The target is a thioesterase-like protein from Rhodospirillales.

Target sequence: MTPATPLDLHRESVRPEWIDYNGHMNVAYYLLAFDHATDAVLDRFGIGKAYVAAENRSVFVVDAHLTYAREVTEGAPLRFDSLVLGADAKRLHLFHEMRHAEEGWLAATAEFMLLHVDLATRKTSPFPPEVAAALTQQAAAHAAGPRPPQAGRGVAPLDPVKSDRSPG

Starting binder sequence: MRLFSPGDYEEDLRIRILFDDDGRVEIYIELRIRVNGKEYVYRTVTKFPRYSKEKVIELLKRFR

A model of the two together, with the target as the first chain:
Amino acid sequence: MTPATPLDLHRESVRPEWIDYNGHMNVAYYLLAFDHATDAVLDRFGIGKAYVAAENRSVFVVDAHLTYAREVTEGAPLRFDSLVLGADAKRLHLFHEMRHAEEGWLAATAEFMLLHVDLATRKTSPFPPEVAAALTQQAAAHAAGPRPPQAGRGVAPLDPVKSDRSPG
Amino acid sequence: MRLFSPGDYEEDLRIRILFDDDGRVEIYIELRIRVNGKEYVYRTVTKFPRYSKEKVIELLKRFR
């Protein structure tokens, strides 16, 4: 259950309300569609909406980098190919390609750093050990395959930054 | 299809979200556009009392 190929977990068509007056998808809705693909990956690893409701823990996007290759129009069928680029005790590094599902061309990419948070304390916390192991295993499988040229161009680990924020 | 050429035009969007202990957020948005070797950078930093995915979407719509 740990494929080396990208995860094909989410598909949807470009919705009318995503379209600007030029007939093209607004940049904000590229992010929304990638968020849907992220949710599908989280569900696959047992840390999606049901997990939030049952455990009061969640995973938040804290760093994102999107690139745009080709505009999409209303009704375009989209396919998302997802890679786990890395994971550790409390962080998940994801990469998605948005492709036209029928024609195959790349529309956009998104790279996310996600952080696991205990919602009761509002502090970062480790993933359950079995989730961390599964994510790390998936990352190793994906690392054995080709890496998209857009991956790693913008998202950096959060660890090198200073300690917690002070008031003022 | 020829509307986007990776050689002479690139567009990158960066979003970074920083949380404090009270759930207040700073949202950094940076748009970089590179055309024929020249780079244009647009940045905003916005503070909100609470994180919301909808607020991030709303801020991005302003780049239109």

All structures and effects on binding described here come from computation, not from experiment.

The first trial makes three mutations in the binder's first strand, Asp12Glu, Leu13Tyr and Leu18Val, and ranks worse than the starting design, which remains the template. In the template, Asp12 hydrogen-bonds to the target's His65, while Leu13 packs against its Leu66 and pairs with it backbone to backbone. Leu18 has no stable partner. The variant cannot be placed reliably on the target, so the damaging change is unknown.

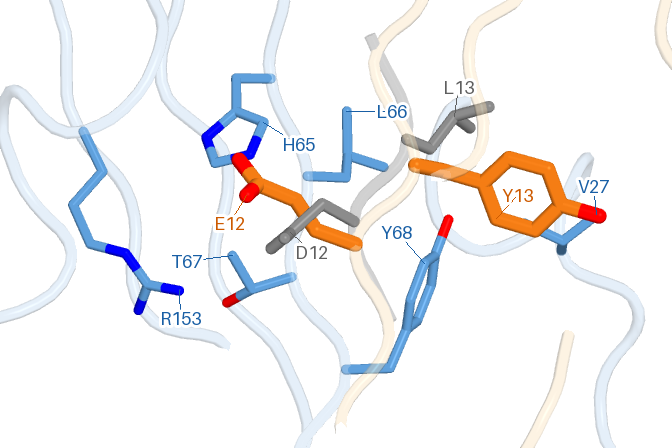
Leu13Tyr and Asp12Glu overlaid on the template's pose near target His65, Leu66 and Tyr68, with old side chains gray, new ones orange and target residues blue. Each close-up shows one of several predicted models, with close polar atoms joined by dashes; some don't hold up in repeat predictions, and the text doesn't count them.

Lys53Thr, in the binder's helix, leaves the ranking about the same. Lysine forms a salt bridge with the target's Asp35, whereas threonine only rests against it. The charge pair seems dispensable, but the template keeps its lysine.

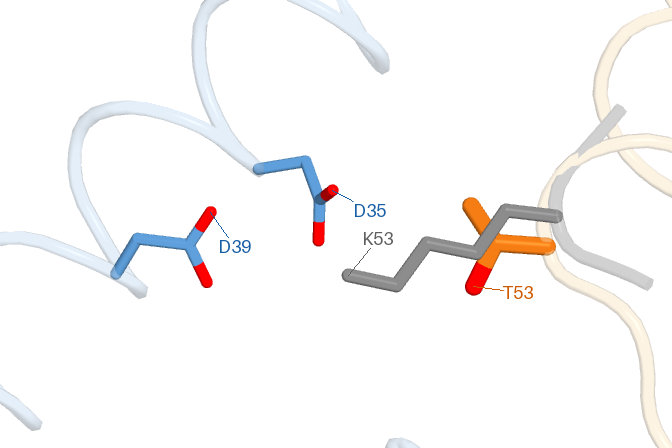
Lys53Thr beside target Asp35 and Asp39.

With Phe4Tyr, Leu13Asn and Asp21Ser, predicted binding is weaker. Phe4 lies in a loop against target residues Ala69 to Glu71, and Asp21 makes no lasting contact. Polar asparagine may be a poor partner for the target's Leu66, though no dependable pose emerges to confirm this.

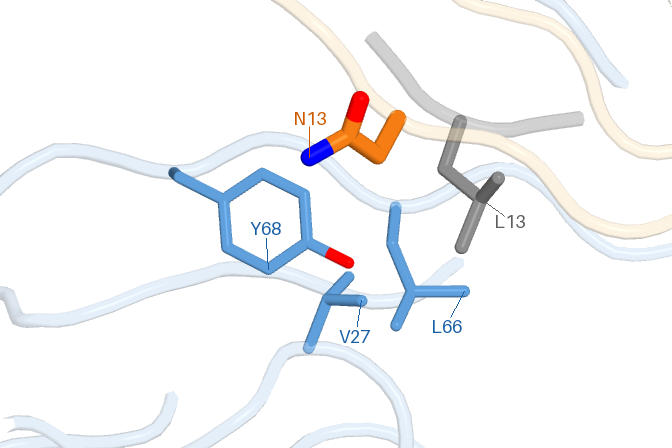
Leu13Asn overlaid on the template's pose near target Val27, Leu66 and Tyr68.

The combination of Leu13Thr, Arg14Val and Leu60Glu ranks lower. Valine cannot reproduce Arg14's salt bridge to the target's Asp63, and glutamate puts a charge where the helix meets the target's Ala28 and Leu31. Either could be costly, as could the small polar threonine, but the pose is too uncertain to tell.

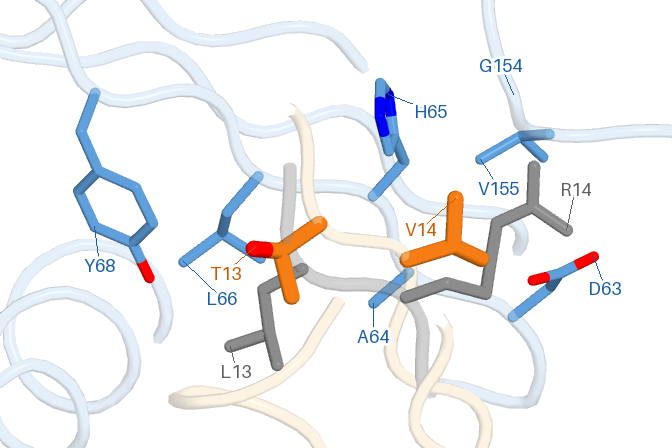
Arg14Val and Leu13Thr overlaid on the template's pose near target Asp63, His65, Leu66 and Gly154.

Leu13Phe, Glu26Arg and Leu60Phe together rank worse, again without a trustworthy pose. Glu26, on the second strand, has no regular contact with the target. Both leucines do, and their replacements are still hydrophobic, so the rigid rings may simply be too bulky for these sites.

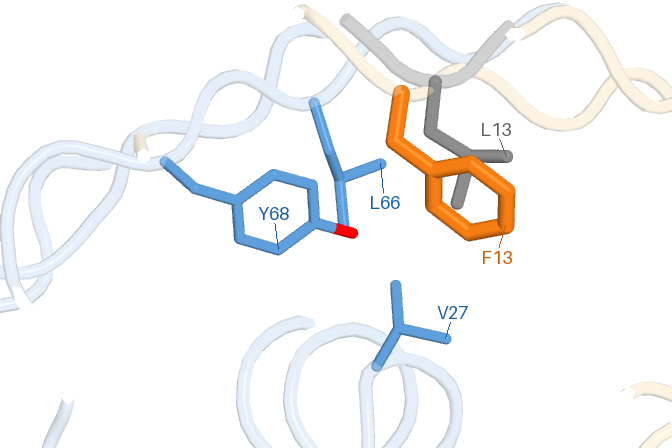
Leu13Phe overlaid on the template's pose near target Val27, Leu66 and Tyr68.

Leu18Ala makes no real difference to the ranking and is not kept. Leucine has no steady partner here, and alanine only grazes the target's terminal Pro167 and Gly168. This side chain appears to contribute little to the interface.

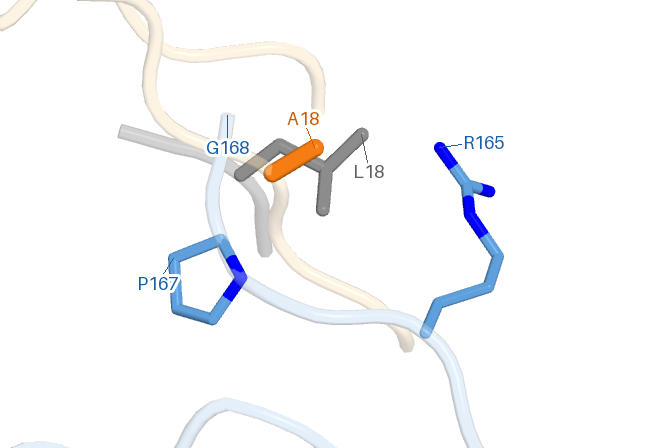
Leu18Ala near target Arg165, Pro167 and Gly168.

Glu11Phe, Leu13Met and Arg14Tyr rank better, and this variant becomes the template. Glu11 touched only the target's Tyr68. In a shifted pose, Phe11 packs against Val27, Tyr30, Leu66 and Tyr68 and forms a backbone hydrogen bond with Tyr68, extending the strand pairing. Met13 preserves the contacts with Leu66. Tyr14 gives up the salt bridge to Asp63 but hydrogen-bonds to His65 and still lies against Gly154. Covering a hydrophobic patch with phenylalanine is a plausible source of the gain, although the three changes are not tested separately.

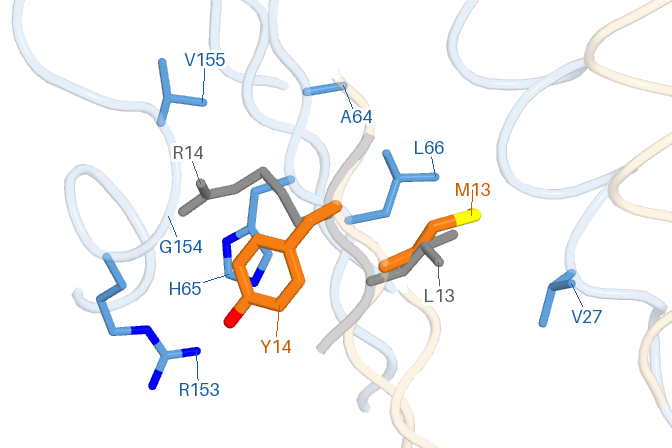
Arg14Tyr and Leu13Met among target Val27, His65, Leu66 and Gly154.

Predicted binding is essentially unchanged by Lys53Gln and Val56Met, so the template stands. Glutamine trades salt bridges with the target's Asp35 and Asp39 for a hydrogen bond to Asp35 and packing on Leu32. Methionine reaches the target's Leu31, which valine only brushed, while the binder's Ile57 loses that contact. The gains and losses may cancel.

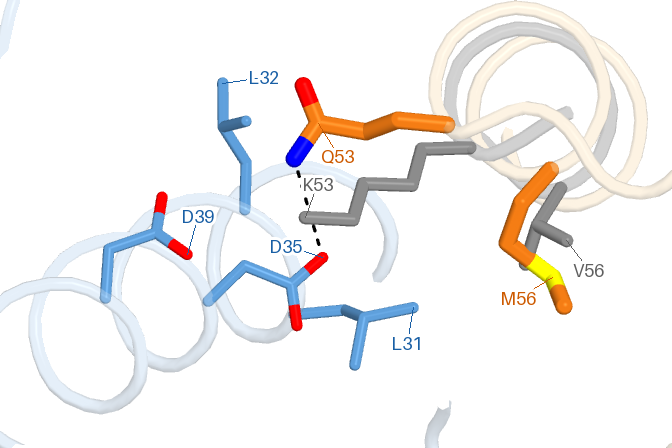
Lys53Gln and Val56Met facing target Leu31, Leu32, Asp35 and Asp39.

Leu31Phe, on the binder's second strand, ranks lower. The leucine has no consistent target contact in this template, while the ring packs against the target's Val27. The contacts do not explain the decline, and they show that an added contact need not help.

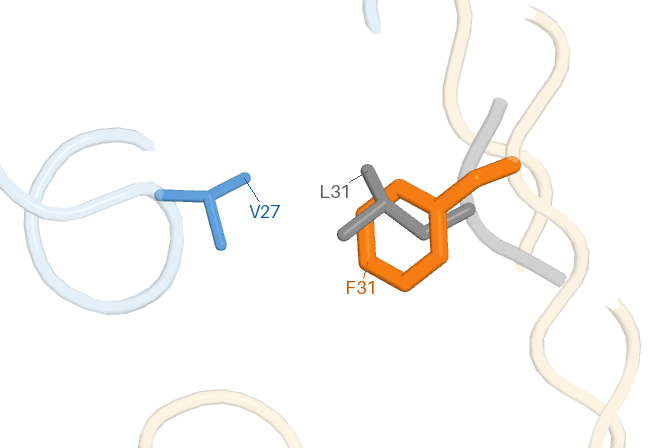
The binder's Leu31Phe next to target Val27.

The design carrying Tyr9Phe, Arg16Ser and Leu60Tyr ranks far worse and has no reliable pose. In the template, Tyr9 packs on the target's Tyr68 and Arg16 forms a salt bridge with its Asp63. Serine removes that charge pair, and position 60 again receives a large ring opposite Ala28 and Leu31. How the cost divides is unknown.

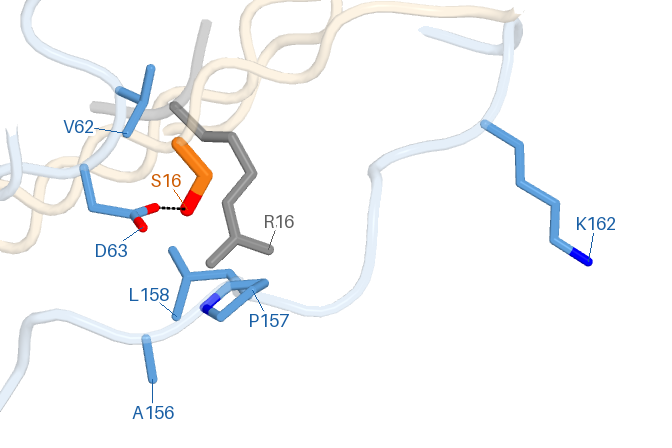
Arg16Ser near target Val62 and Asp63.

Asp12Ser on its own weakens predicted binding. Aspartate hydrogen-bonds to the target's His65, whereas the shorter, neutral serine rests against Thr67 instead. New contacts elsewhere, including a hydrogen bond from the binder's Tyr14 to the target's Asp63, do not make up the difference. The aspartate–histidine pairing therefore seems worth preserving.

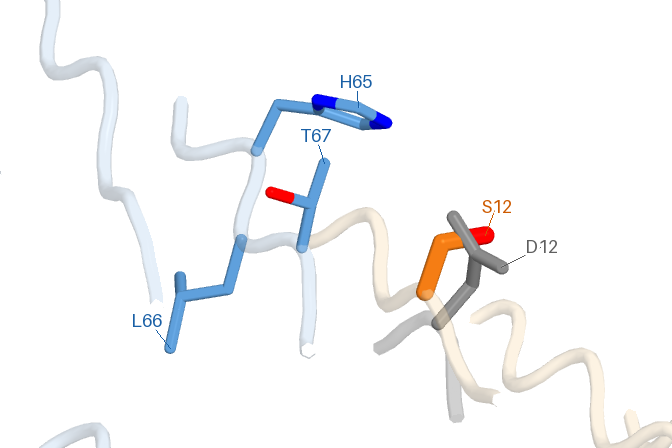
Asp12Ser beside target His65, Leu66 and Thr67.

Leu3Val, Glu10Met and Arg16Gln rank about level with the template and are set aside. Positions 3 and 10 scarcely touch the target before or after. Glutamine loses the salt bridge to the target's Asp63 and only skims it and Val62. This suggests that losing the bridge does not by itself explain the large drop in the trial containing Arg16Ser.

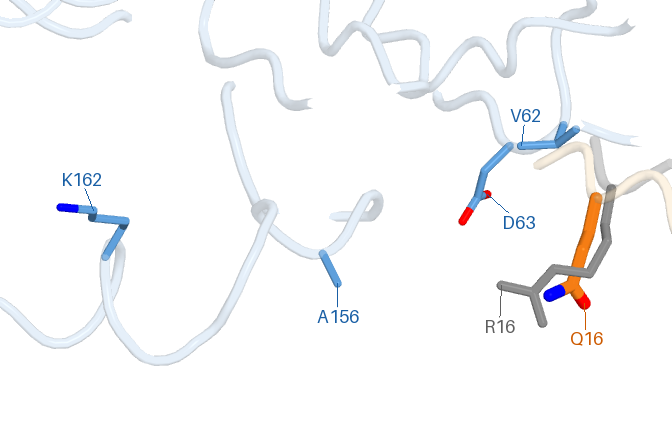
Arg16Gln near target Val62 and Asp63.

Predicted binding is much weaker with Ile15Gln, Asp22Tyr and Phe63Ser. Ile15 packs on the target's Leu31 and Ala64 and pairs with the Ala64 backbone. In the loops, Asp22 lightly touches the target's Arg122, and the Phe63 backbone hydrogen-bonds to its Asn26. A polar amide at the hydrophobic site of Ile15 is a likely liability, but with three changes and no credible pose this remains an inference.

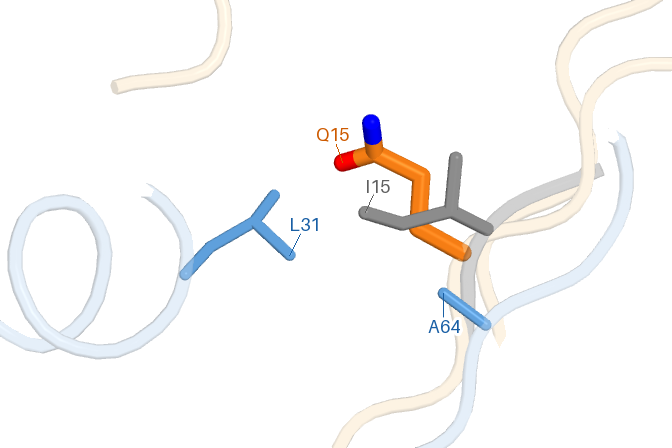
Ile15Gln near target Leu31 and Ala64.

Ile17Val ranks higher and is carried forward. Both residues pair with the backbone of the target's Val62, but valine also packs against that residue, and the binder's Tyr9 gains a contact with the target's His24. Valine keeps the β-branching that suits a strand, and having one carbon fewer may let it settle more snugly.

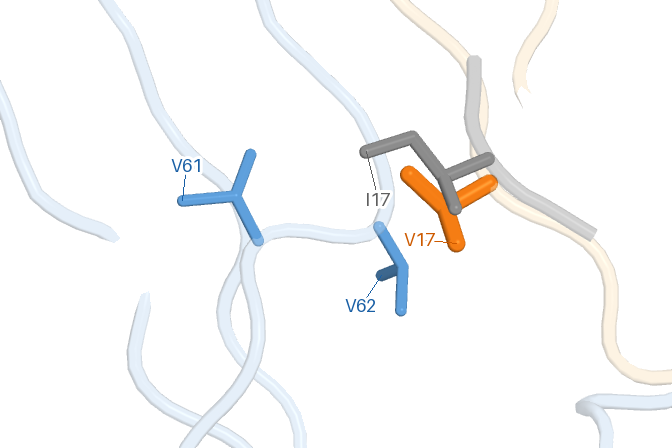
Ile17Val alongside target Val61 and Val62.

Met13Leu with Leu60Val ranks far better, giving a new template. The restored Leu13 makes the same contacts as methionine, with the target's Val27 and Leu66. Val60 keeps Ala28 and Leu31 and adds Val27 as the pose shifts, while the binder's Phe63 loses its backbone bond to Asn26. A compact side chain at 60 may let the helix sit closer, consistent with the poor showing of designs with rings there. Leucine's shape could also contribute, so the credit belongs to the pair.

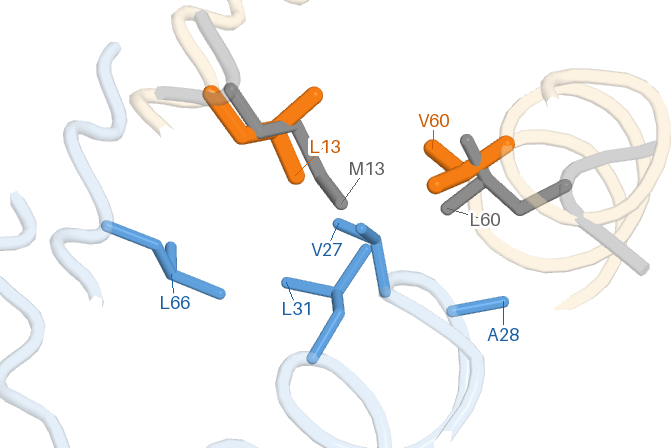
Met13Leu and Leu60Val against target Val27, Ala28, Leu31 and Leu66.

Phe11Leu and Tyr14His lower the ranking. Leu11 holds on to the target's Tyr68 but loses Val27, Tyr30, Leu66 and Thr67. His14 hydrogen-bonds to His65 but no longer covers Gly154. The pose moves, and the binder's Tyr9 loses both its partners, His24 and Tyr68. Leucine is probably too small to span the patch that phenylalanine covers, though the histidine may share the blame.

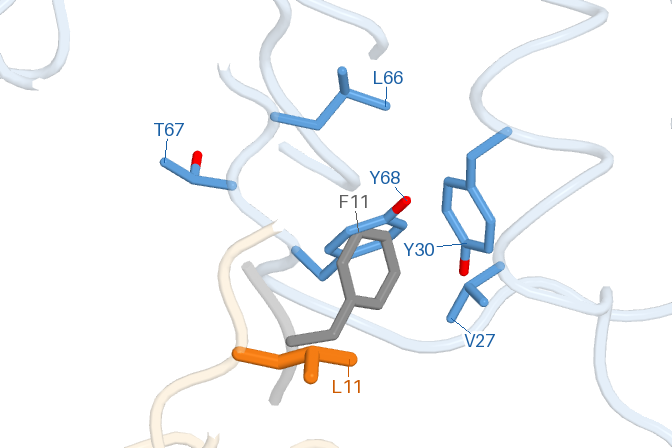
Phe11Leu near target Val27, Tyr30, Leu66 and Tyr68.

Ser5Glu, Asp12Ser and Tyr14His give weaker predicted binding. Position 5 has no steady contact as either residue, and Ser12 again exchanges the bond to the target's His65 for a contact with Thr67. His14 hydrogen-bonds to Asp63 and the Gly154 backbone, but in the altered pose Tyr9 leaves the target's His24 and Tyr68, and Phe11 leaves Tyr30. Since Asp12Ser was unfavorable alone, the histidine's share is unclear.

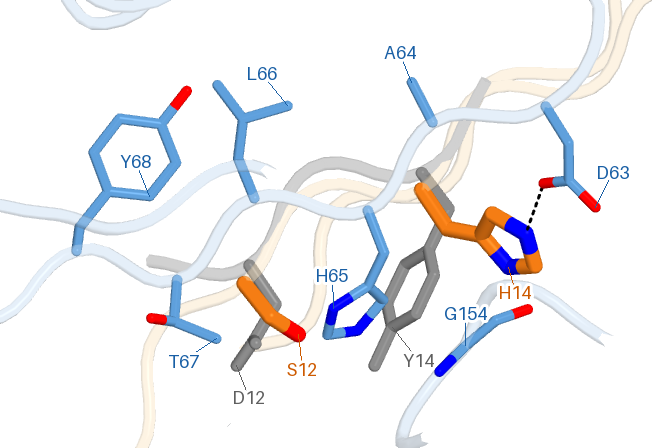
Tyr14His and Asp12Ser near target Asp63, His65, Thr67 and Gly154.

The best design overall is the template produced by Met13Leu and Leu60Val. It differs from the start by Glu11Phe, Arg14Tyr, Ile17Val and Leu60Val, ranks far better, and has a confidently predicted interface.

Final binder sequence: MRLFSPGDYEFDLYIRVLFDDDGRVEIYIELRIRVNGKEYVYRTVTKFPRYSKEKVIELVKRFR

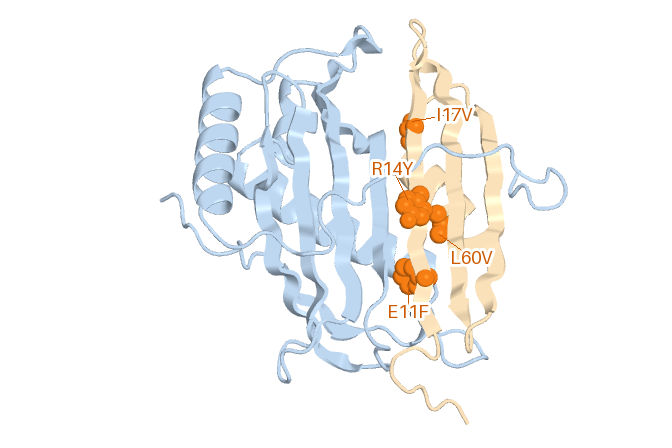
The final complex, with the target pale blue, the binder pale orange and side chains that differ from the start as orange spheres.

For this target, the predictions favor a binder strand whose positions 11, 13, 15 and 17 pair with the backbone of the target's Tyr68, Leu66, Ala64 and Val62. These positions suit hydrophobic side chains of particular sizes: phenylalanine at 11, leucine at 13 (methionine is tolerated), isoleucine at 15 and valine at 17. Between them, Asp12 hydrogen-bonds to the target's His65, and Tyr14 lies against His65 and Gly154. On the helix, a compact valine at 60 fits against the target's Val27, Ala28 and Leu31, with Ile57 packing nearby. The salt bridges from binder positions 16 and 53 appear optional.

The clearest changes to avoid are serine at binder position 12 and phenylalanine at 31, each unfavorable alone. On the less direct evidence of combined mutations, the predictions also disfavor aromatic or polar residues at 13, glutamine at 15, rings or glutamate at 60, and smaller replacements for Phe11 and Tyr14.